# Substitutions in a nanobody directed at a cellobiose-specific IIA component

The target is the IIA component of the cellobiose-specific phosphotransferase system (PTS) of Malacoplasma iowae, or possibly one domain of it. The site is almost entirely helical and mixes hydrophobic, polar and acidic side chains.

Target sequence: MSFTYEKLAEVAFQIITFTGEAKSFAMLAIYAAKDKKFEEAKENIKKANENINKASEQHFDLIQKEASGETINVPLILMHAEDQLLSTQTLILMAEEMIDLHKKLAEK

Starting nanobody (VHH): QVQLVESGGGLVQPGGSLRLSCVDSRSISDFVMMNWYRQAPGKERELVAALLFRDNPRYADSVKGRFTISRDNAKNTVYLQMRDLKPEDTAVYYCNLRLGLLRPLGPWGQGTQVTVSS

Modelled complex:
């Protein structure tokens, strides 16, 4: 089945939605850690990971269909969605580092 | 340039096991998806296993429960452990790096042949 603009836009929307939720939870985790609420920070990281995993599922399904070597004409919205996916992965990694840093500061 | 070298294929009987290796001369990053593909004669190439963000594995339904993808960063190697092999698993197996849809899939190496005799 060739990829229609509508189908690719649907996948992009799903990725954008889930990465948006993941970004929010990652930021809430940092804020919780700043307030020394480390169990809340851990729970928010868990929710961020749950959402990024859902976004990754949508992305993987598309990559799996592409495996036959067909060229995908990537619409701008899907480029945006991939950028959001990658930036959110980076944000989650940084949020974890920030939580660790705040834990160490709280031990001093 | 990424240099990926596949190895570990061979001839095995149904129910047997093989472990494929994919060696990358560069460090593999957490942001890079490392994938195993296969192509049987006269069939389209299919993705069989992938390591996603933080080594989260994904599998095609046809191999789920039988194949395991893993990574050894010290050896810059990604493995595909294949168990309970079936004749339909006969194919040339390839590994490839996937950053996103904007980079074309390929170029492909020579791959490693897996043959499961009936």
């Amino acid at each position: 089945m060739s990829f229609t603009y509508e189908k690719l836009a649907e996948v992009a929307f799903q990725i954008i939605t889930f990465t948006g939720e993941a970004k929010s939870f990652a930021m809430l985790a940092i804020y919780a850690a700043k307030d020394k609420k480390f169990e809340e920070a851990k729970e928010n990281i868990k929710k961020a990971n749950e959402n990024i995993n859902k976004a990754s599922e949508q992305h993987f399904d598309l990559i799996q269909k592409e495996a036959s070597g067909e060229t995908i004409n990537v619409p701008l919205i899907l480029m945006h969605a991939e950028d959001q996916l990658l930036s959110t992965q980076t944000l989650i990694l940084m949020a974890e580092e920030m939580i660790d840093l705040h834990k160490k500061l709280a031990e001093k | 340039q990424v240099q990926l070298v596949e190895s570990g294929g061979g001839l095995v009987q149904p129910g047997g096991s093989l472990r494929l290796s994919c060696v990358d001369s560069r460090s593999i990053s957490d942001f890079v998806m490392m994938n195993w593909y296969r192509q049987a004669p006269g069939k389209e190439r299919e993705l069989v296993a992938a390591l996603l963000f933080r080594d989260n594995p994904r599998y095609a339904d046809s191999v789920k429960g039988r194949f395991t993808i893993s990574r050894d960063n010290a050896k810059n190697t990604v493995y595909l452990q294949m168990r309970d092999l079936k004749p339909e698993d006969t194919a040339v197996y390839y590994c490839n790096l996937r950053l996103g849809l904007l980079r074309p899939l390929g170029p492909w190496g020579q791959g490693t042949q897996v043959t499961v005799s009936s």

Numbering is sequential along each chain rather than by an antibody scheme. All structures and binding changes described here are computational predictions, not experimental observations. Each step modifies the reference, meaning the best design so far, and is compared with it.

## Step 1: Asn56His/Arg58Asp

In the binder's CDR2 loop, Asn56 grazes target Asn53, while Arg58 packs against target Glu57 and Phe60 and forms a salt bridge with Glu57. With both substitutions, the binder is predicted to bind about as before, and the reference stands. His56 hydrogen-bonds to target Asn53 and Glu57, but Asp58 places a like charge near Glu57. The gain and loss may cancel.

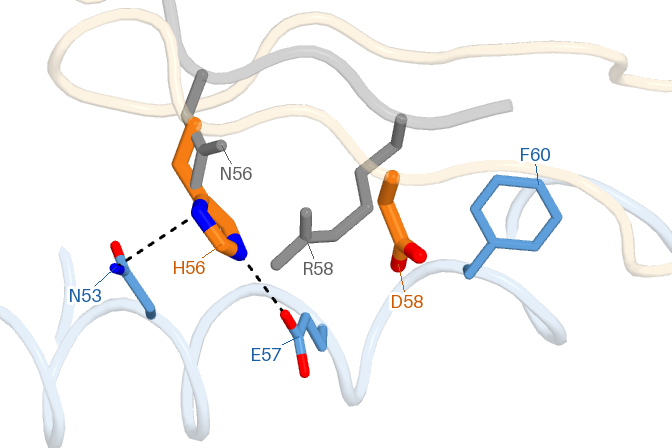
Asn56His/Arg58Asp near target Asn53, Glu57 and Phe60, with old side chains gray, new ones orange and target residues blue. Dashes in these pictures mark polar contacts in a single prediction; the text goes by what most predictions agree on, which may be fewer bonds.

## Step 2: Leu52Val/Leu102Phe

Binder Leu52 (CDR2) rests on target Phe60, and Leu102 (CDR3) on target Val74 and Met79. If these substitutions were made, predicted binding would be compromised, so neither is kept. The shorter Val52 only brushes target Ser56 and Gln89, and Phe102 finds no stable contact. Lost hydrophobic packing is the likely cause.

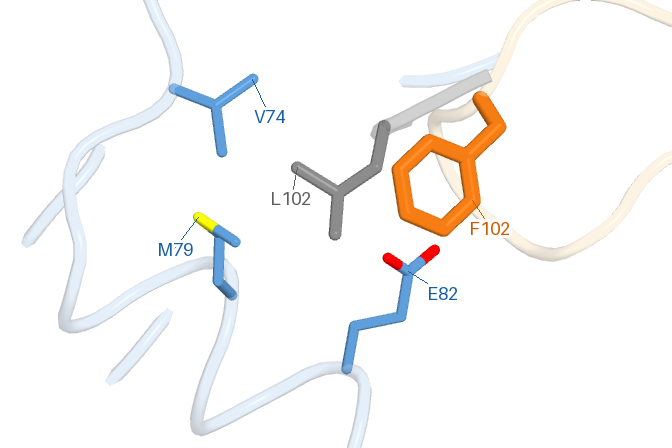
Leu102Phe near target Val74, Met79 and Glu82.

## Step 3: Phe53Val/Leu101Asn

Binder Phe53 (CDR2) covers target Gln89 and Leu93. Binder Leu101 (CDR3) sits against target Leu62, Ile63, Leu78 and Glu82, with a backbone hydrogen bond to Glu82. The variant is predicted to bind far worse and is discarded. No reliable binding mode emerges, plausibly because one hydrophobic anchor shrinks while another turns polar.

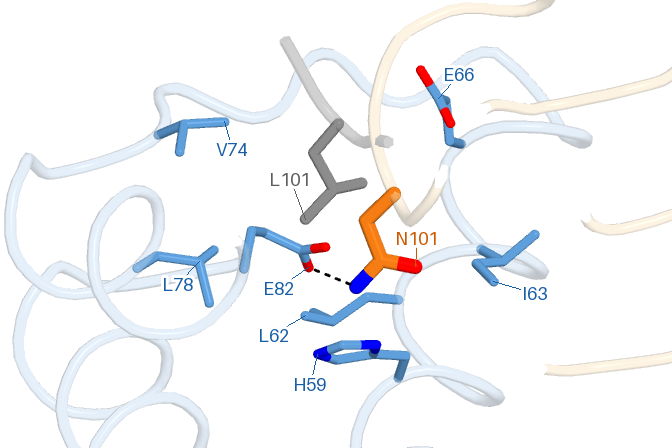
Leu101Asn near target Leu62, Ile63, Leu78 and Glu82.

## Step 4: Phe31Pro/Leu101Asn

Binder Phe31 (CDR1) contacts target Leu93, and Leu101 occupies the largely hydrophobic patch around target Leu62. Thus altered, the binder is expected to bind less readily, leaving the reference unchanged. Again the model cannot place it with confidence. The shared Asn101 is a suspect, since burying an amide is costly, but it is not tested alone.

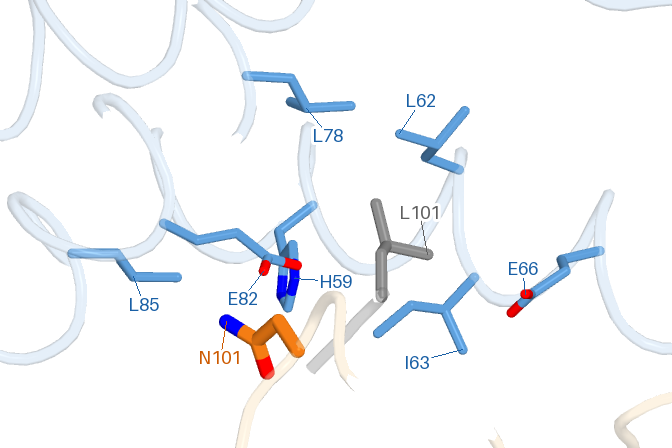
Leu101Asn near target Leu62, Ile63, Leu78 and Glu82, with the two designs superposed.

## Step 5: Asn35Tyr/Leu102Tyr

Binder Asn35 (CDR1) lightly touches target Ile63, and Leu102 meets target Val74 and Met79. With two tyrosines here, modelled binding would be impaired, and the pair is dropped. Tyr35 hydrogen-bonds to target His59 and takes over packing on Ile63 from binder Met33, while Tyr102 retains both of leucine's partners. These contacts do not explain the decline.

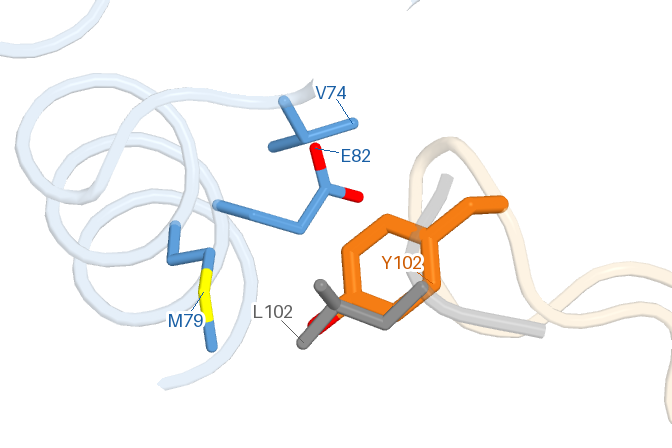
Leu102Tyr near target Val74, Met79 and Glu82.

## Step 6: Phe31Asp/Phe53Leu

Both binder phenylalanines lie against target Leu93, and Phe53 also contacts target Gln89. The variant is computed to bind worse and is not retained. Asp31 hydrogen-bonds to target Gln89, and Leu53 packs on target Leu85 and Gln89. Neither reaches Leu93, and the added polar contact probably cannot replace that aromatic cover.

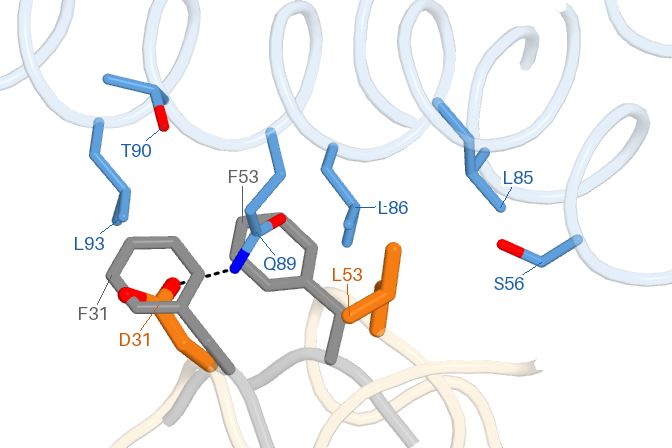
Phe31Asp/Phe53Leu near target Leu85, Gln89 and Leu93.

## Step 7: Asn35Lys/Gly100Tyr

Binder Asn35 and Gly100 (CDR3) make only marginal contact with target Ile63 and Glu82, respectively. Carrying these substitutions, the binder is predicted to bind less readily, so the reference stays. Lys35 remains marginal. Tyr100 packs on target Glu82 and Leu86, but binder Arg98 loses target Ile63 and binder Leu101 loses target Leu78. Replacing the flexible glycine may distort CDR3.

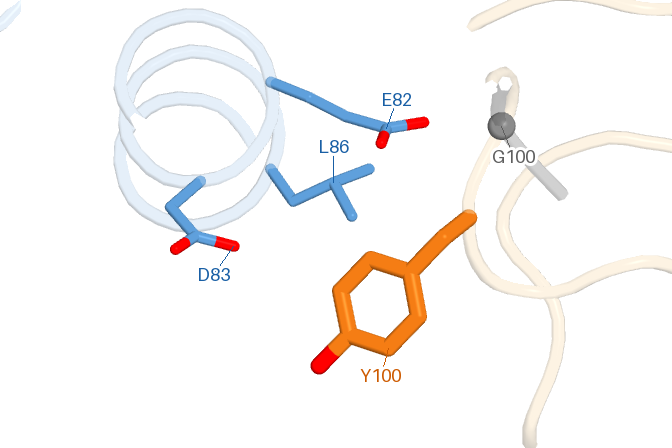
Gly100Tyr near target Glu82, Asp83 and Leu86.

## Step 8: Val32Pro/Leu101Phe

Binder Val32 (CDR1) has no persistent target contact, while Leu101 packs on target Leu62, Ile63, Leu78 and Glu82. If both were replaced, predicted binding would improve, and this variant becomes the reference. Phe101 reaches target Ile15, His59, Leu78, Glu82 and Leu85 and preserves the backbone hydrogen bond to Glu82. The ring may fill the patch more fully, although Pro32, which just skims target Gln89, could contribute by stiffening CDR1.

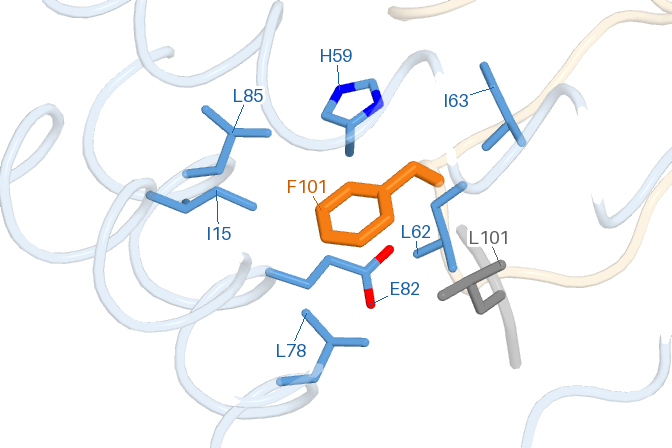
Leu101Phe near target Ile15, His59, Leu78, Glu82 and Leu85, with the two designs superposed.

## Step 9: Phe101Gln/Leu102Lys

Binder Phe101 holds the contacts just described, and Leu102 now packs on target Val74, Leu78, Met79 and Glu82. Both make backbone hydrogen bonds to Glu82. The variant is predicted to bind far worse and is set aside. It adopts no dependable orientation, suggesting that this greasy surface tolerates a polar, charged CDR3 tip poorly despite the nearby glutamate.

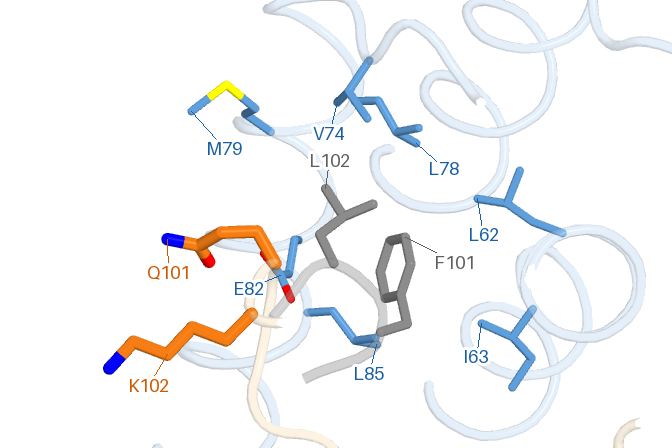
Phe101Gln/Leu102Lys near target Val74, Leu78, Met79 and Glu82, with the two designs superposed.

## Step 10: Leu52Tyr/Arg58Asp

In the current reference, binder Leu52 contacts target Ser56 and His59. Binder Arg58 packs on target Glu57 and Phe60, no longer with a salt bridge. So modified, the binder is expected to bind more readily and becomes the reference. Tyr52 lies against target Ser56 and Glu57, and Asp58 keeps Phe60. Binder Leu47 gains a backbone hydrogen bond to target Gln64, though Phe101 loses its bond to Glu82 and some packing. Tyrosine may cover this polar stretch of helix better, but the two effects cannot be separated.

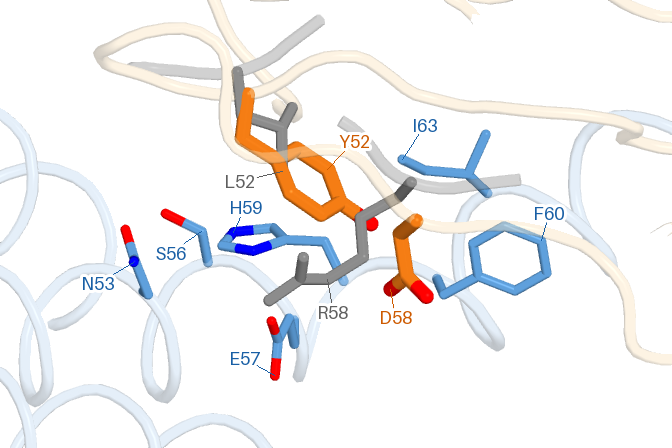
Leu52Tyr/Arg58Asp near target Ser56, Glu57, His59 and Phe60.

## Step 11: Tyr59Ala/Leu105Val

Binder Tyr59 (CDR2) only grazes target Phe60, and Leu105 (CDR3) packs on target Glu66. If both were shortened, predicted binding would be essentially untouched, so the reference is kept. Ala59 and Val105 make only faint contact with the same partners, implying that neither original side chain carries much of the interface.

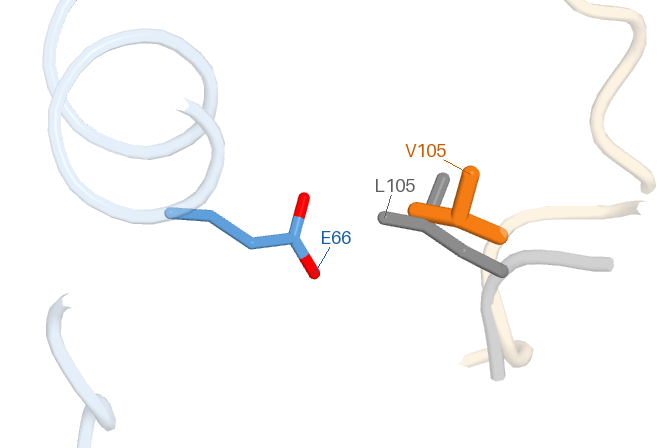
Leu105Val near target Glu66.

## Step 12: Arg54His/Asn56His

In CDR2, binder Arg54 forms a salt bridge with target Glu96, while Asn56 hydrogen-bonds to target Glu57 and the backbone of target Asn53. The variant is computed to bind better and becomes the reference. His54 exchanges the salt bridge for a hydrogen bond to target Asn49 and packing on Leu93. His56 both packs against and hydrogen-bonds to target Asn53 and Glu57. Imidazole rings probably suit this surface by combining flat packing with polar bonding.

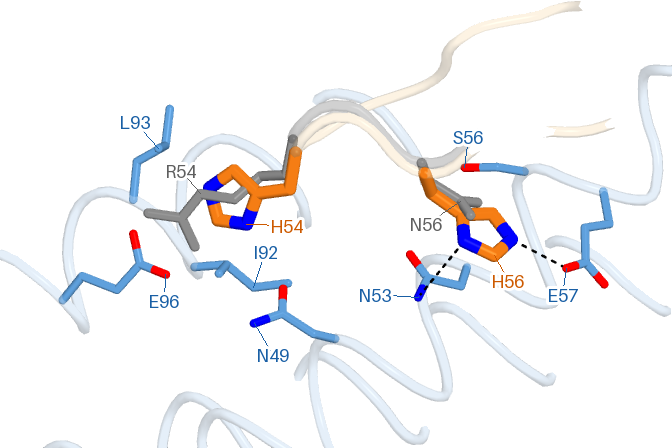
Arg54His/Asn56His near target Asn49, Asn53, Glu57, Leu93 and Glu96.

## Step 13: Asp58Asn/Tyr59Pro

Binder Asp58 packs on target Phe60, which Tyr59 merely brushes. With these changes, the binder is predicted to bind far less readily, and they are rejected. Both new residues keep similar contacts, although binder Ala50 loses target Phe60. The contacts hardly account for so large a drop; proline may disturb the backbone here, since alanine appeared tolerated.

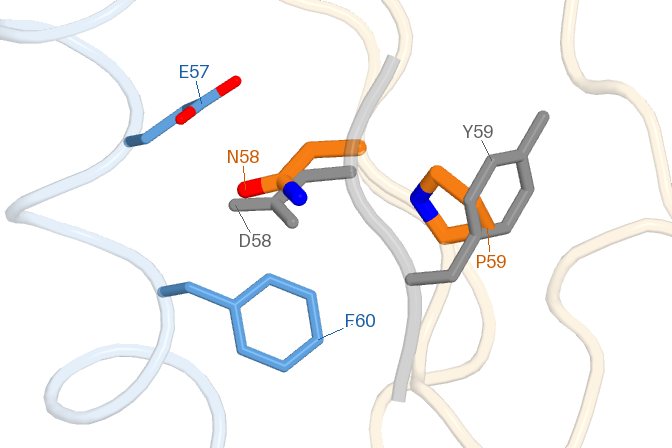
Asp58Asn/Tyr59Pro near target Glu57 and Phe60.

## Step 14: Tyr52Leu/His56Asn

Binder Tyr52 contacts target Ser56 and Glu57, and His56 engages target Asn53 and Glu57. If both reverted to their starting residues, modelled binding would be severely compromised, so the reference stands. Leu52 shifts to target His59, and Asn56 keeps only a hydrogen bond to target Asn53. Neither touches Glu57, suggesting that the two rings together secure this part of the helix.

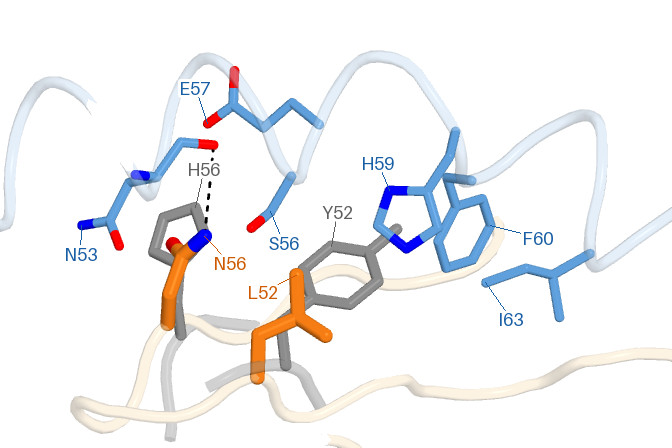
Tyr52Leu/His56Asn near target Asn53, Ser56, Glu57 and His59.

## Step 15: His54Asp/Tyr59Trp

Binder His54 links target Asn49 and Leu93, while Tyr59 lies at the edge of target Phe60. The variant is predicted to bind far worse and is discarded. Asp54 touches Asn49 without the hydrogen bond, Trp59 stays peripheral, and binder Phe53 loses target Ile92 and Leu93. A carboxylate may be unwelcome beside these hydrophobic residues and the acidic target Glu96.

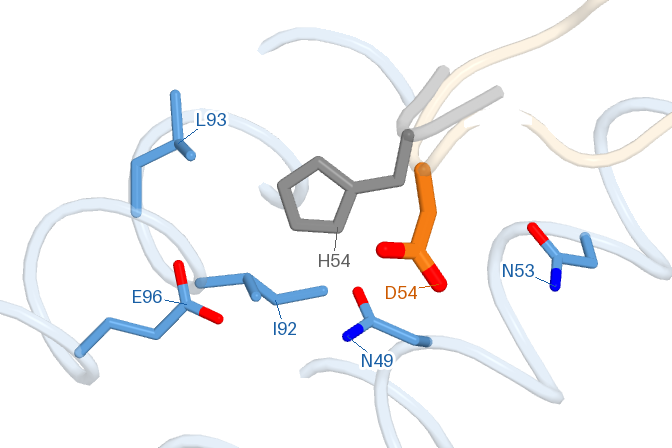
His54Asp near target Asn49, Ile92, Leu93 and Glu96.

## Step 16: Asp58Ser/Phe101Arg

Binder Asp58 rests on target Phe60, and Phe101 now packs on target His59, Leu62, Ile63 and Glu82. Bearing this pair, the binder is expected to bind far less readily, and the reference is unchanged. Ser58 retains Phe60, but Arg101 contacts only Glu82, without a salt bridge. Vacating the hydrophobic patch is the likelier cause.

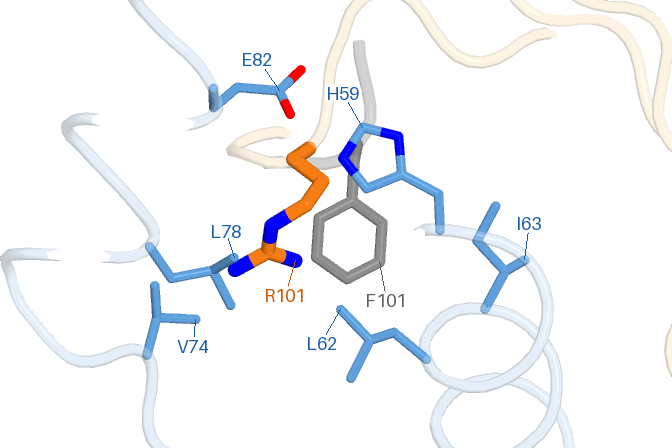
Phe101Arg near target His59, Leu62, Ile63 and Glu82.

## Step 17: Asp58Gly/Phe101Leu

Again, binder Asp58 contacts target Phe60, and Phe101 spans target His59, Leu62, Ile63 and Glu82. If these substitutions were made, predicted binding would fall sharply, so neither is adopted. Gly58 scarcely reaches Phe60. Leu101 packs on target His59, Glu82 and Leu85 and bonds to Glu82 through its backbone, but misses Leu62 and Ile63. Reduced packing at either position could be responsible.

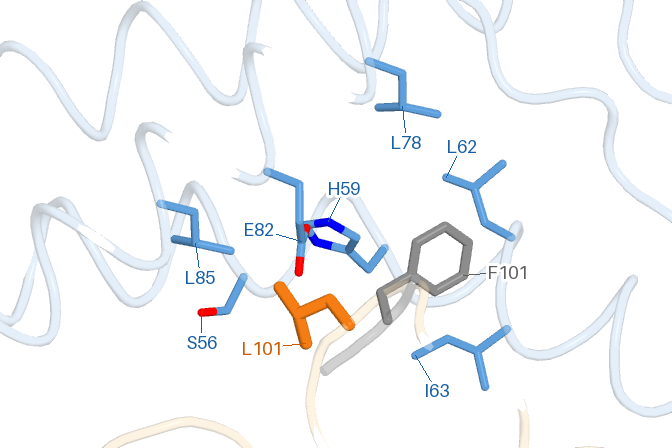
Phe101Leu near target His59, Leu62, Ile63, Glu82 and Leu85.

## Step 18: Tyr52Phe/Phe53Leu

Binder Tyr52 lies on target Ser56 and Glu57, and binder Phe53 on target Ile52, Gln89, Ile92 and Leu93. The variant is computed to bind worse and is not kept. Phe52 trades Glu57 for target His59 and Ile63, while Leu53 retains only Gln89. As in step 6, leucine seems unable to replace the ring at binder position 53, though the missing tyrosine hydroxyl may also matter.

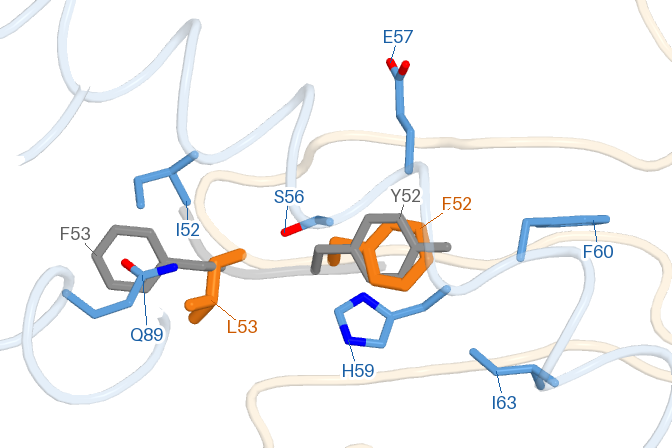
Tyr52Phe/Phe53Leu near target Ile52, Ser56, Glu57, His59, Ile63 and Gln89.

## The design carrying Val32Pro/Leu52Tyr/Arg54His/Asn56His/Arg58Asp/Leu101Phe

The best design is the reference from step 12, which accumulates the substitutions of steps 8, 10 and 12. It is predicted to bind far better than the starting nanobody, with a confidently modelled interface.

Final sequence: QVQLVESGGGLVQPGGSLRLSCVDSRSISDFPMMNWYRQAPGKERELVAALYFHDHPDYADSVKGRFTISRDNAKNTVYLQMRDLKPEDTAVYYCNLRLGFLRPLGPWGQGTQVTVSS

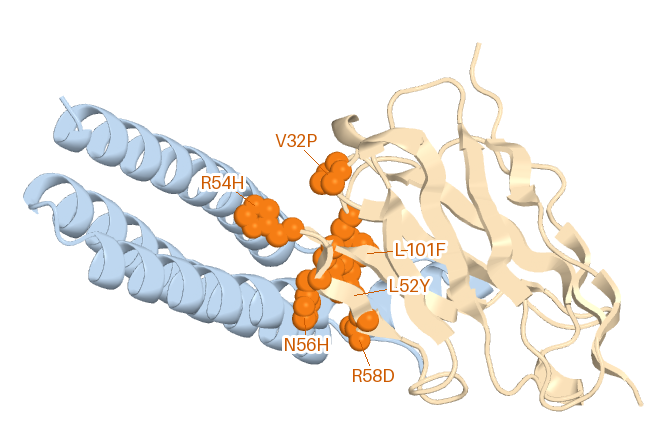
The final complex, with the target pale blue, the binder pale orange and side chains that differ from the start as orange spheres.

## What the predictions favor at this site

Substitutions were tested in pairs, so preferences at single positions are inferred. The predictions favor two hydrophobic anchors. In CDR3, binder Phe101 covers target His59, Leu62 and Ile63, with Leu102 beside it on target Val74 and Met79. In CDR2, binder Phe53 covers target Ile52, Gln89, Ile92 and Leu93.

Along the target helix from Asn49 to Glu57, the preference is for rings bearing polar groups: binder Tyr52 for packing, and His54 and His56 for both packing and hydrogen bonds. Binder Asp58 accompanies this arrangement against target Phe60, though its own role is unresolved. Framework residues Tyr37, Glu44, Arg45 and Leu47 line the helix from target Phe60 to Ser68, and binder Arg98 forms a salt bridge with target Glu66.

The predictions argue against polar or charged side chains at binder position 101, smaller ones at 53, aromatic or charged replacements at 102, aspartate at 54 and proline at 59. Overall, they favor well-packed hydrophobic anchors and hydrogen-bonding rings over preserving every salt bridge.